Q: A lone glutamate sits among the mostly hydrophobic residues of this site on a NUDIX domain protein from Pseudomonadota. The target sequence is: MPLVMRSGGLTVLLTRRTAHLSSHAGQISFPGGRSEAFDSSPCDTALRETEEEVGLARGHVEVIGRLPDYLTGTGFCVTPVVGLVAPPFELSADPSEVDEIFEVPLAFLMNGAHHQRLSAELPAGRRSFYAMPYERFYIWGATAGMLRNLFHFLRA

The starting 67-residue minibinder is: MSREEFEEMMEILEDNQLAKEIIPLLYYFLSGNQKERYIRILDKMEKDGIISSDQRKRLKEIVERIR

Here is the predicted structure of the unmutated complex.
């Protein structure tokens, strides 16, 4: 969970996955999301995968902590790593993995008025999830769930 | 952190929106035995121009009281 230190406030750096990939097409997620999908992934692994996916050099990142484990709807356990990112930096999306890199104001995401709670009937039963629509980006599922957990952790 | 400590930090930061978002994160994520990391990050924020020298000094005093 990279938090970019912009003059107007923190932003969250997010990716849209390349649309023609079968497993994650069009999904909005944190960079280095594969490492966050592993139980007990180390911070160094998350930093390496972030650099590979979006070109963010790890020297710009100060890890400040981890959020509690998040259990995905698919049964994976993710431990989000929270880091502060210092501009200026350069980004280079790996087009085989990432269609777009974008930033969302943290203040927007930490405002509960923007959180939509939805439910759906799935083969495994009824499931609830959060969505946080921002402009043309529909942030939902595990990514929104982890942002909702940050919201509660900060008691905003 | 106590409500008083939070309000004291916010008063020190005045209208510095970026610092007002960073400092609470440090307080929530860094435990009492990680004060050295907190202070190091405050030093870096001053060097990067995010906070003033006076703000850094006053915030550091609050951090040192945390247990």
């Amino acid at each position: 969970m990279p938090l970019v230190m912009r003059s107007g406030g923190l932003t969250v750096l997010l990716t849209r996955r390349t649309a023609h990939l079968s497993s994650h097409a069009g999904q909005i997620s944190f960079p280095g999301g594969r490492s966050e999908a592993f139980d007990s992934s180390p911070c160094d692994t998350a930093l390496r995968e972030t650099e590979e996916e979006v070109g963010l050099a790890r020297g710009h990142v100060e890890v400040i902590g981890r959020l509690p484990d998040y259990l995905t709807g698919t049964g994976f356990c993710v431990t989000p790593v929270v880091g502060l990112v210092a501009p200026p930096f350069e980004l280079s999306a790996d087009p085989s993995e990432v269609d777009e890199i974008f930033e969302v104001p943290l203040a927007f995401l930490m405002n509960g008025a923007h959180h939509q709670r939805l439910s759906a009937e799935l083969p495994a039963g009824r499931r609830s999830f959060y969505a946080m629509p921002y402009e043309r980006f529909y942030i939902w599922g595990a990514t929104a769930g982890m942002l909702r957990n940050l919201f509660h952790f900060l008691r905003a | 952190m106590s409500r008083e400590e939070f309000e004291e930090m916010m008063e020190i930061l005045e209208d510095n929106q970026l610092a007002k978002e960073i400092i609470p994160l440090l307080y929530y994520f860094l435990s009492g035995n990680q004060k050295e990391r907190y202070i190091r990050i405050l030093d870096k924020m001053e060097k990067d121009g995010i906070i003033s020298s006076d703000q850094r000094k006053r915030l550091k005093e609050i951090v040192e009281r945390i247990r």

How do they meet?

A: Everything said here about structures and binding comes from computation, not measurement. The binder's second helix lies against target Met5, Leu10, Ile64, Phe153 and Leu154, while its third reaches that glutamate, Glu62. Each trial alters the parent sequence, meaning the best design so far.

Q: In what direction, if any, would Gln17Ile move binding?

A: Predicted binding stays about level, so the parent sequence stands. On helix 2, glutamine only grazes target Gly8, and isoleucine grazes Gly8 and Gly9, apparently finding little to grip.

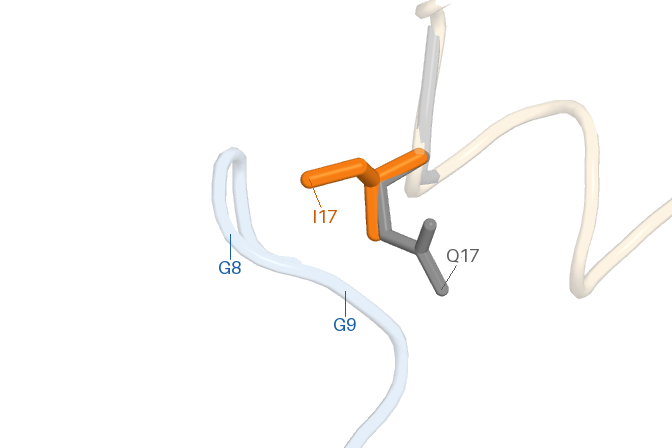
Gln17Ile beside target Gly8 and Gly9, with the old side chain gray, the new orange and target residues blue. Here and below, any dashes link polar atoms that lie close in one sampled model; some don't hold up in repeat predictions, and the text doesn't count them.

Q: Do Glu21Ser and Phe29Trp improve recognition of the target?

A: No, predicted recognition worsens, and both are dropped. Binder Glu21 hydrogen-bonds to target Leu10's backbone, and binder Phe29 nestles among target Ile64, Leu67, Val82, Leu150 and Phe153. The variant cannot be placed reliably, so its contacts are unknown, and neither replacement can be blamed alone.

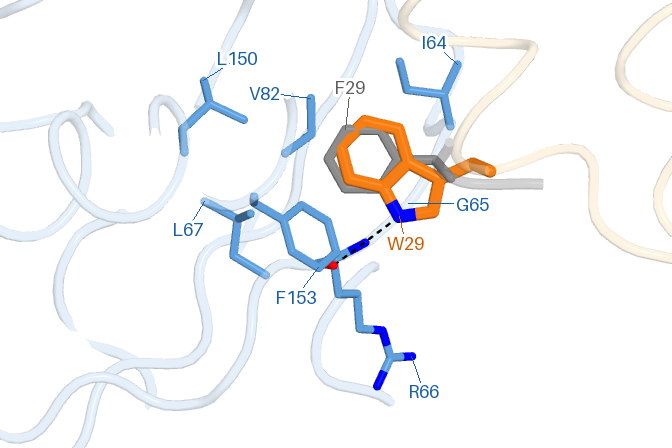
Phe29Trp with target Ile64, Leu67, Val82, Leu150 and Phe153.

Q: What does Pro24Leu do to affinity?

A: It raises predicted affinity and is kept. Neither residue holds a target contact, but neighboring binder Leu25 gains target Leu3, Leu10 and Ile64, while binder Leu18 loses target Arg6. Removing proline may let helix 2 settle more regularly.

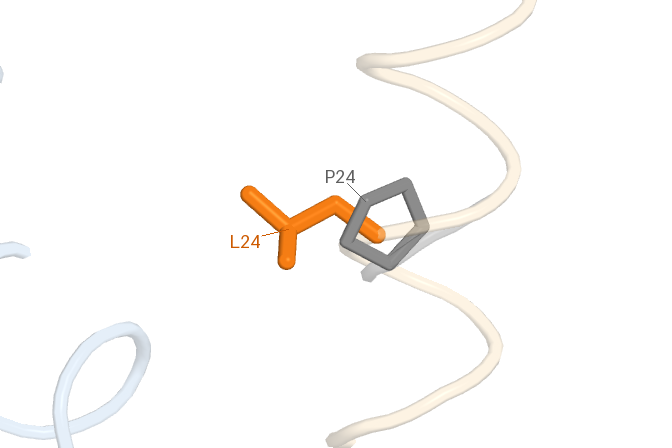
Pro24Leu, with no target residue close enough to draw.

Q: Explain what Arg37Lys, Lys44Met and Asp48Gln do to binding.

A: They enhance modelled binding, and all three helix 3 replacements carry forward. Lys37 keeps the hydrogen bond to target Val63's backbone but lacks arginine's salt bridge to Glu62. The other positions were marginal contacts; now Met44 rests on target Met5 and Leu84, and Gln48 hydrogen-bonds to target Pro87's backbone. Their separate contributions are unknown.

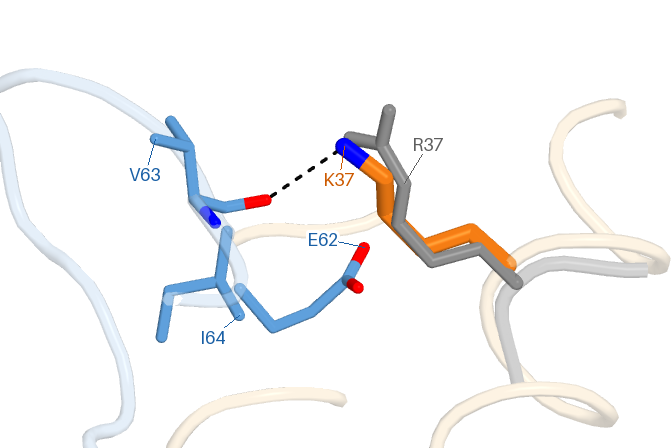
Arg37Lys beside target Glu62, Val63 and Ile64.

Q: Sort the combination of Leu18Ala, Tyr28Lys and Met44Lys: stronger binder, weaker binder, or no change?

A: Stronger binder, by prediction, and it becomes the parent sequence. Ala18 trades target Met5 and Leu10 for Ser7, keeping Gly9. Lys28 still lies against target Phe153 and Leu154, while its hydrogen bond moves from Leu154's backbone to Ala156's. Lys44 exchanges methionine's packing for a salt bridge to target Glu62. Charge pairing may help, but this trial does not isolate it.

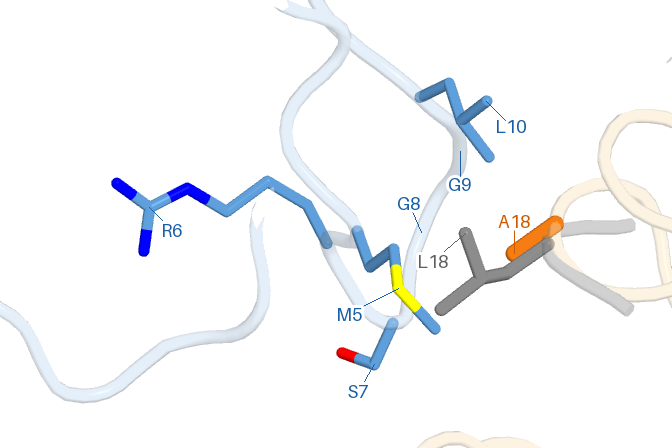
Leu18Ala along the target stretch from Met5 to Leu10.

Q: How does binding shift, if at all, with Lys44Phe and Met45Val?

A: Computed binding shifts downward, so neither stays. Phe44 touches target Met5, Glu62, Leu84 and their neighbors but forfeits the salt bridge. Val45 only brushes target Met5, which methionine packed against. The broader contact apparently fails to repay those losses.

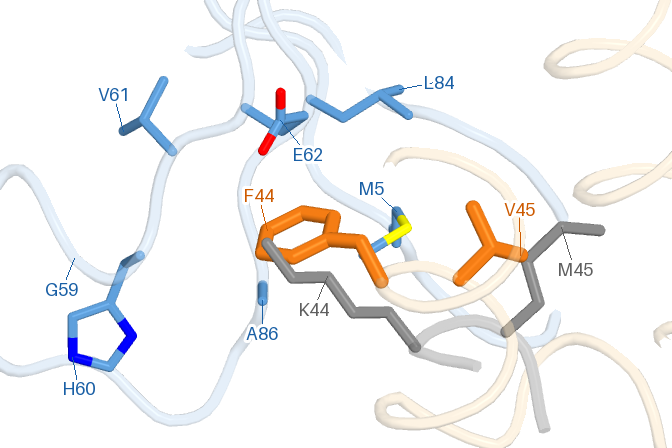
Lys44Phe and Met45Val near target Met5, Glu62, Leu84 and Ala86.

Q: Which way, if any, would Met45Trp move binding?

A: Sharply downward in the prediction, so methionine stays. Tryptophan scarcely reaches target Met5, binder Lys44 loses its bridge to target Glu62, and binder Gln48's hydrogen bond switches from target Pro87 to Met5. The bulky ring probably disturbs how helix 3 sits.

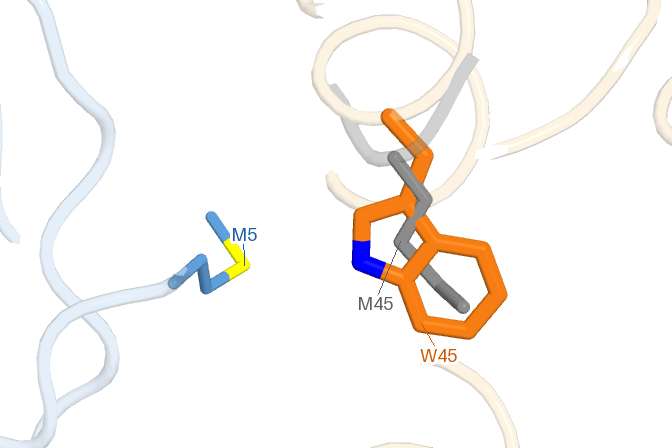
Met45Trp beside target Met5.

Q: Does Ile66Met confer improved recognition?

A: Yes, predicted recognition improves, and Met66 is kept. Neither residue at this loop position steadily touches the target. Elsewhere, binder Lys44 and Ile50 gain packing with target Met5 and Arg6 respectively, while binder Ala18 and Glu21 lose some. These contacts do not clearly explain the gain.

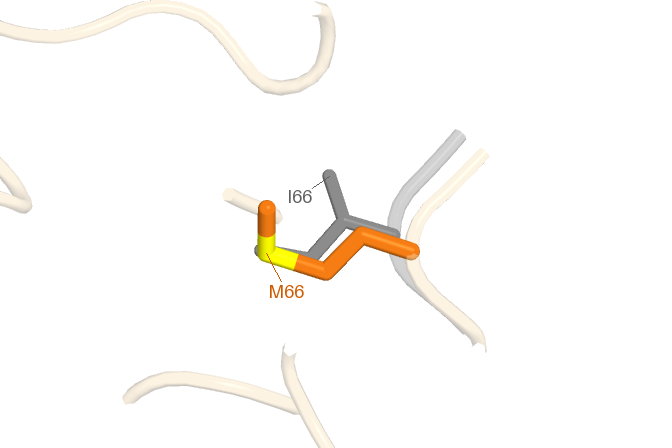
Ile66Met, with no target residue within drawing range.

Q: What do Ile41Ser, Met45Gln and Gln48His do to affinity?

A: They greatly reduce expected affinity and are discarded. In the parent sequence, Ile41 meets target Glu62 and Leu84, Met45 meets target Met5, and Gln48 bonds to target Pro87. None of the replacements holds a contact, the binder shifts, and its Lys37 loses target Glu62 and Val63. Helix 3 seems to lose its footing.

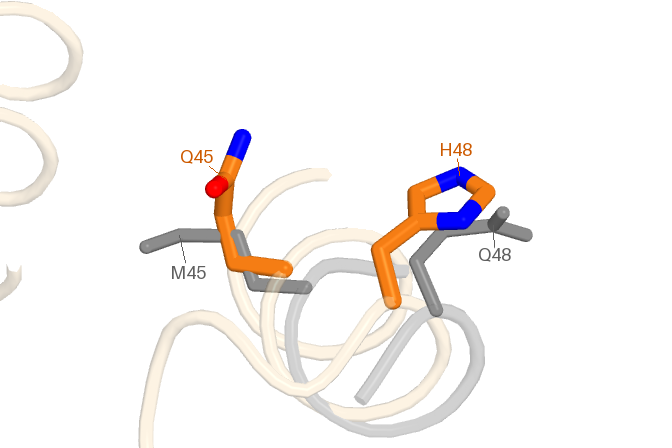
Gln48His and Met45Gln, with the old binder overlaid on the new pose and no target residue near enough to draw.

Q: Explain what Met45Gln alone does to binding.

A: It leaves modelled binding about unchanged, so Met45 remains. Glutamine also lies against target Met5, although binder Lys44 loses that contact. A flexible, unbranched chain seems sufficient here, and this replacement alone cannot account for the previous trial's drop.

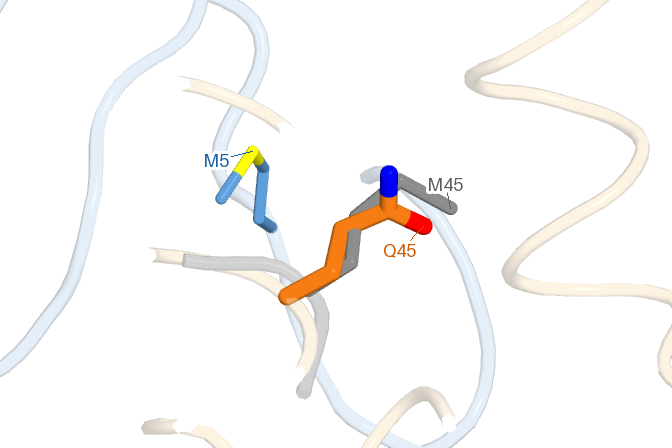
Met45Gln beside target Met5.

Q: Where does Glu21Leu belong: stronger binder, weaker binder, or no change?

A: Essentially no change is predicted, and Glu21 stays. Leucine gives up the hydrogen bond to target Leu10's backbone and reaches Leu106 instead, perhaps an even trade of polar for hydrophobic contact.

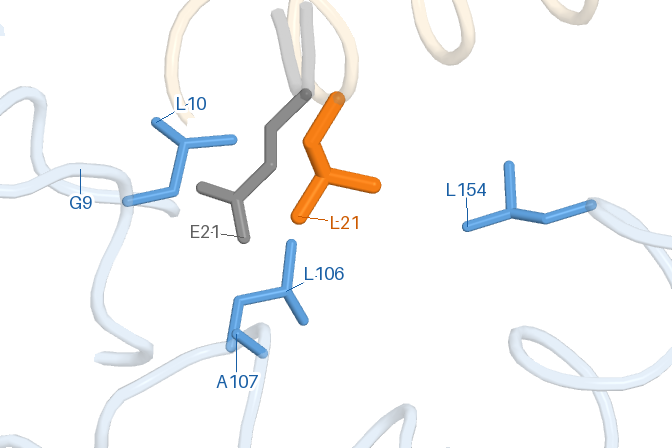
Glu21Leu near target Leu10, Leu106 and Leu154.

Q: Does binding shift with Gln34Glu and Arg67Gln?

A: It shifts upward in the prediction, and both join the parent sequence. Neither loop position steadily contacts the target, before or after. Binder Ala18 and Glu21 regain packing with target Gly9 and Leu10, while binder Lys44 and Ile50 lose target Met5 and Arg6. The contacts leave the cause unclear.

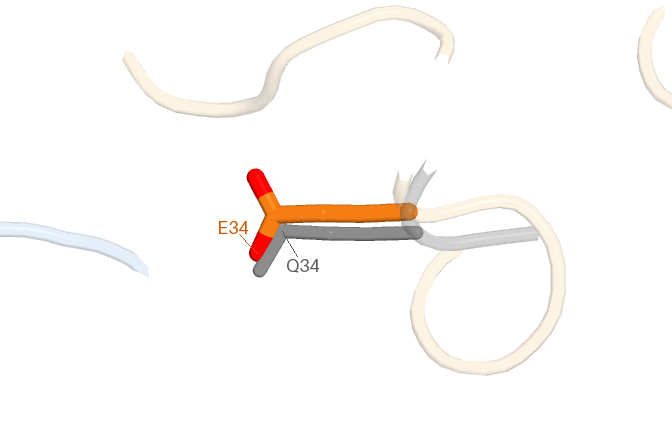
Gln34Glu, with no target residue close enough to show.

Q: In what direction would Met45Phe and Ile50Leu move binding, if any?

A: Steeply downward, as computed, and both are dropped. Phe45 still touches target Met5, but loop residue 50 leaves Met5 for target Ser7, and binder Ala18 loses target Gly9. A ring at 45 may fit poorly, as tryptophan suggests, though either replacement could be responsible.

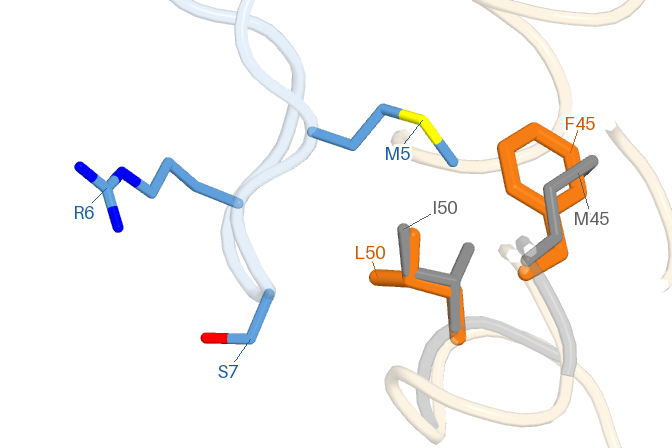
Ile50Leu and Met45Phe beside target Met5, Arg6 and Ser7.

Q: Do Ala18Leu and Lys37Arg improve recognition?

A: No, predicted recognition is about the same, so the parent sequence stands. Leu18 adds target Met5 and Leu10, while Arg37 keeps the bond to target Val63 but stops packing against Glu62. Binder Leu30, Ile41 and Met45 also lose contacts, so gains and losses may cancel.

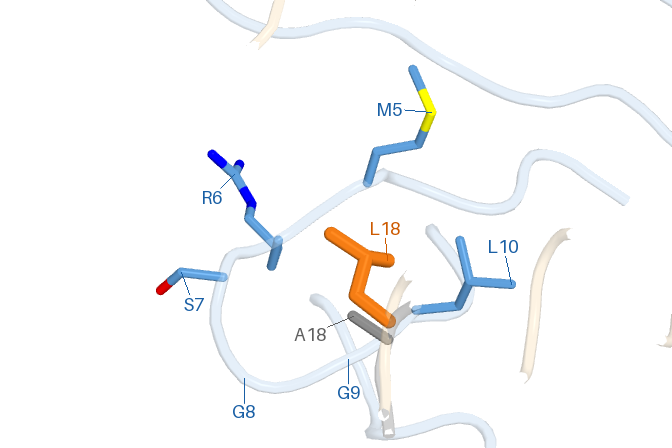
Ala18Leu along target Met5 through Leu10.

Q: What does Arg40Lys do to affinity?

A: It leaves expected affinity roughly where it is, and Arg40 stays. Both side chains form a salt bridge from helix 3 to target Glu62, suggesting that either positive group serves.

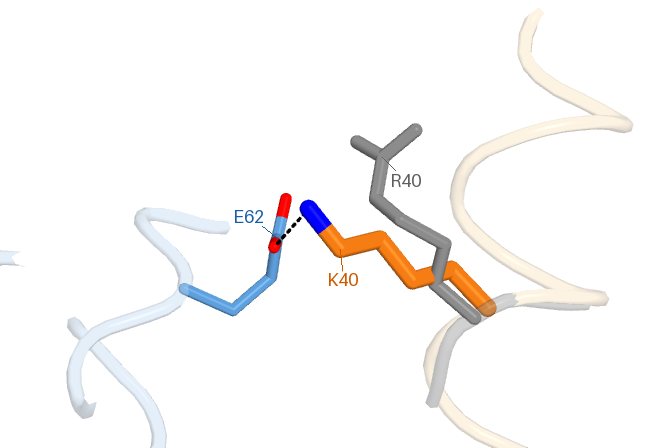
Arg40Lys beside target Glu62.

Q: Explain what Ile50Phe does to binding.

A: It impairs predicted binding, so isoleucine remains. Phenylalanine keeps target Met5 and adds Arg6, but binder Met45 loses its own contact with Met5. The ring may crowd that shared surface.

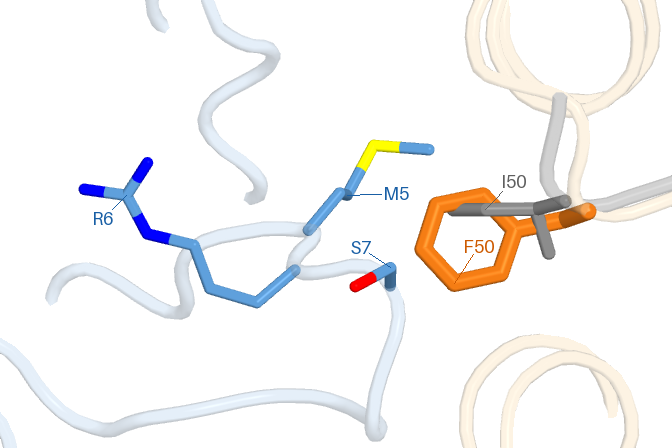
Ile50Phe near target Met5, Arg6 and Ser7.

Q: Sort Glu21Tyr with Lys28Glu: stronger binder, weaker binder, or no change?

A: A much weaker binder is predicted, and neither is kept. Tyr21 leaves target Leu10 for Leu106, Met110 and Leu154. Glu28 retains target Phe153 but loses Leu154 and the hydrogen bond to Ala156. Binder Phe29 also loses target Leu67 and Leu150. The added bulk, the reversed charge or both may unseat helix 2.

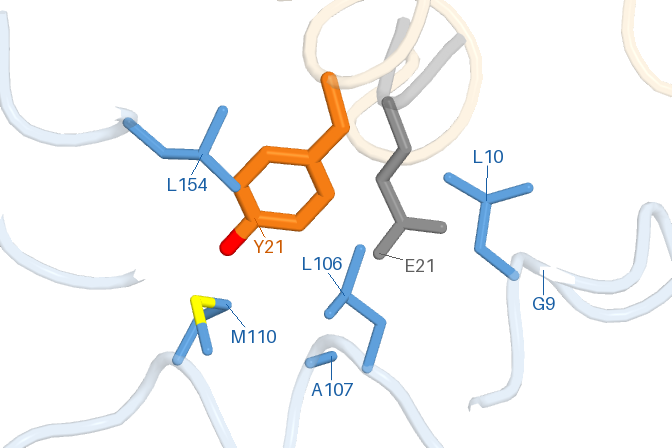
Glu21Tyr near target Leu10, Leu106, Met110 and Leu154.

Q: Which design is best overall?

A: The one carrying Leu18Ala, Pro24Leu, Tyr28Lys, Gln34Glu, Arg37Lys, Asp48Gln, Ile66Met and Arg67Gln. It is predicted to bind far better than the start, with a confidently modelled interface. Its sequence is: MSREEFEEMMEILEDNQAAKEIILLLYKFLSGNEKEKYIRILDKMEKQGIISSDQRKRLKEIVERMQ

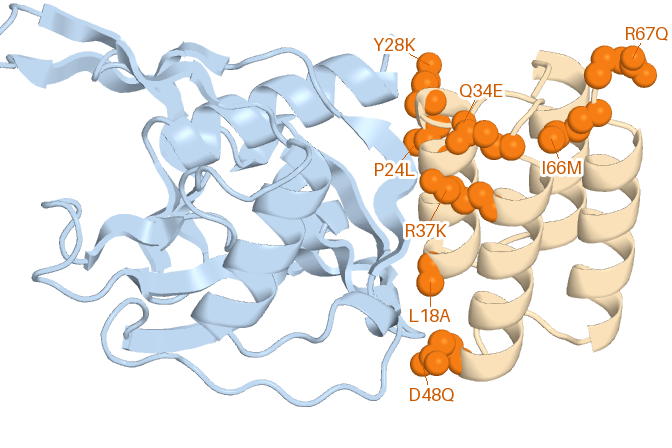
The final complex, with the target pale blue, the binder pale orange and side chains that differ from the start as orange spheres.

Q: What does this target want from a binder?

A: On helix 2, the predictions favor hydrophobic Ile22, Leu25 and Phe29 against the target's nonpolar surface, and leucine over proline at 24. Binder Lys28 suits the target's end at Ala156, while position 21 accepts glutamate or leucine.

On helix 3, they favor positive side chains at 37, 40 and 44 around target Glu62, with binder Ile41 packed alongside and Gln48 bonding to target Pro87's backbone. Target Met5 is best met by flexible methionine or glutamine at 45 and isoleucine at 50.

They disfavor tryptophan at 45, phenylalanine at 50 and combined replacements that strip helix 3's contacts. Variants introducing a new aromatic side chain at 21, 29, 44 or 45 alongside another replacement also fare worse, although the blame cannot be divided. Positions away from the interface deserve attention too, since they can improve predicted binding without touching the target.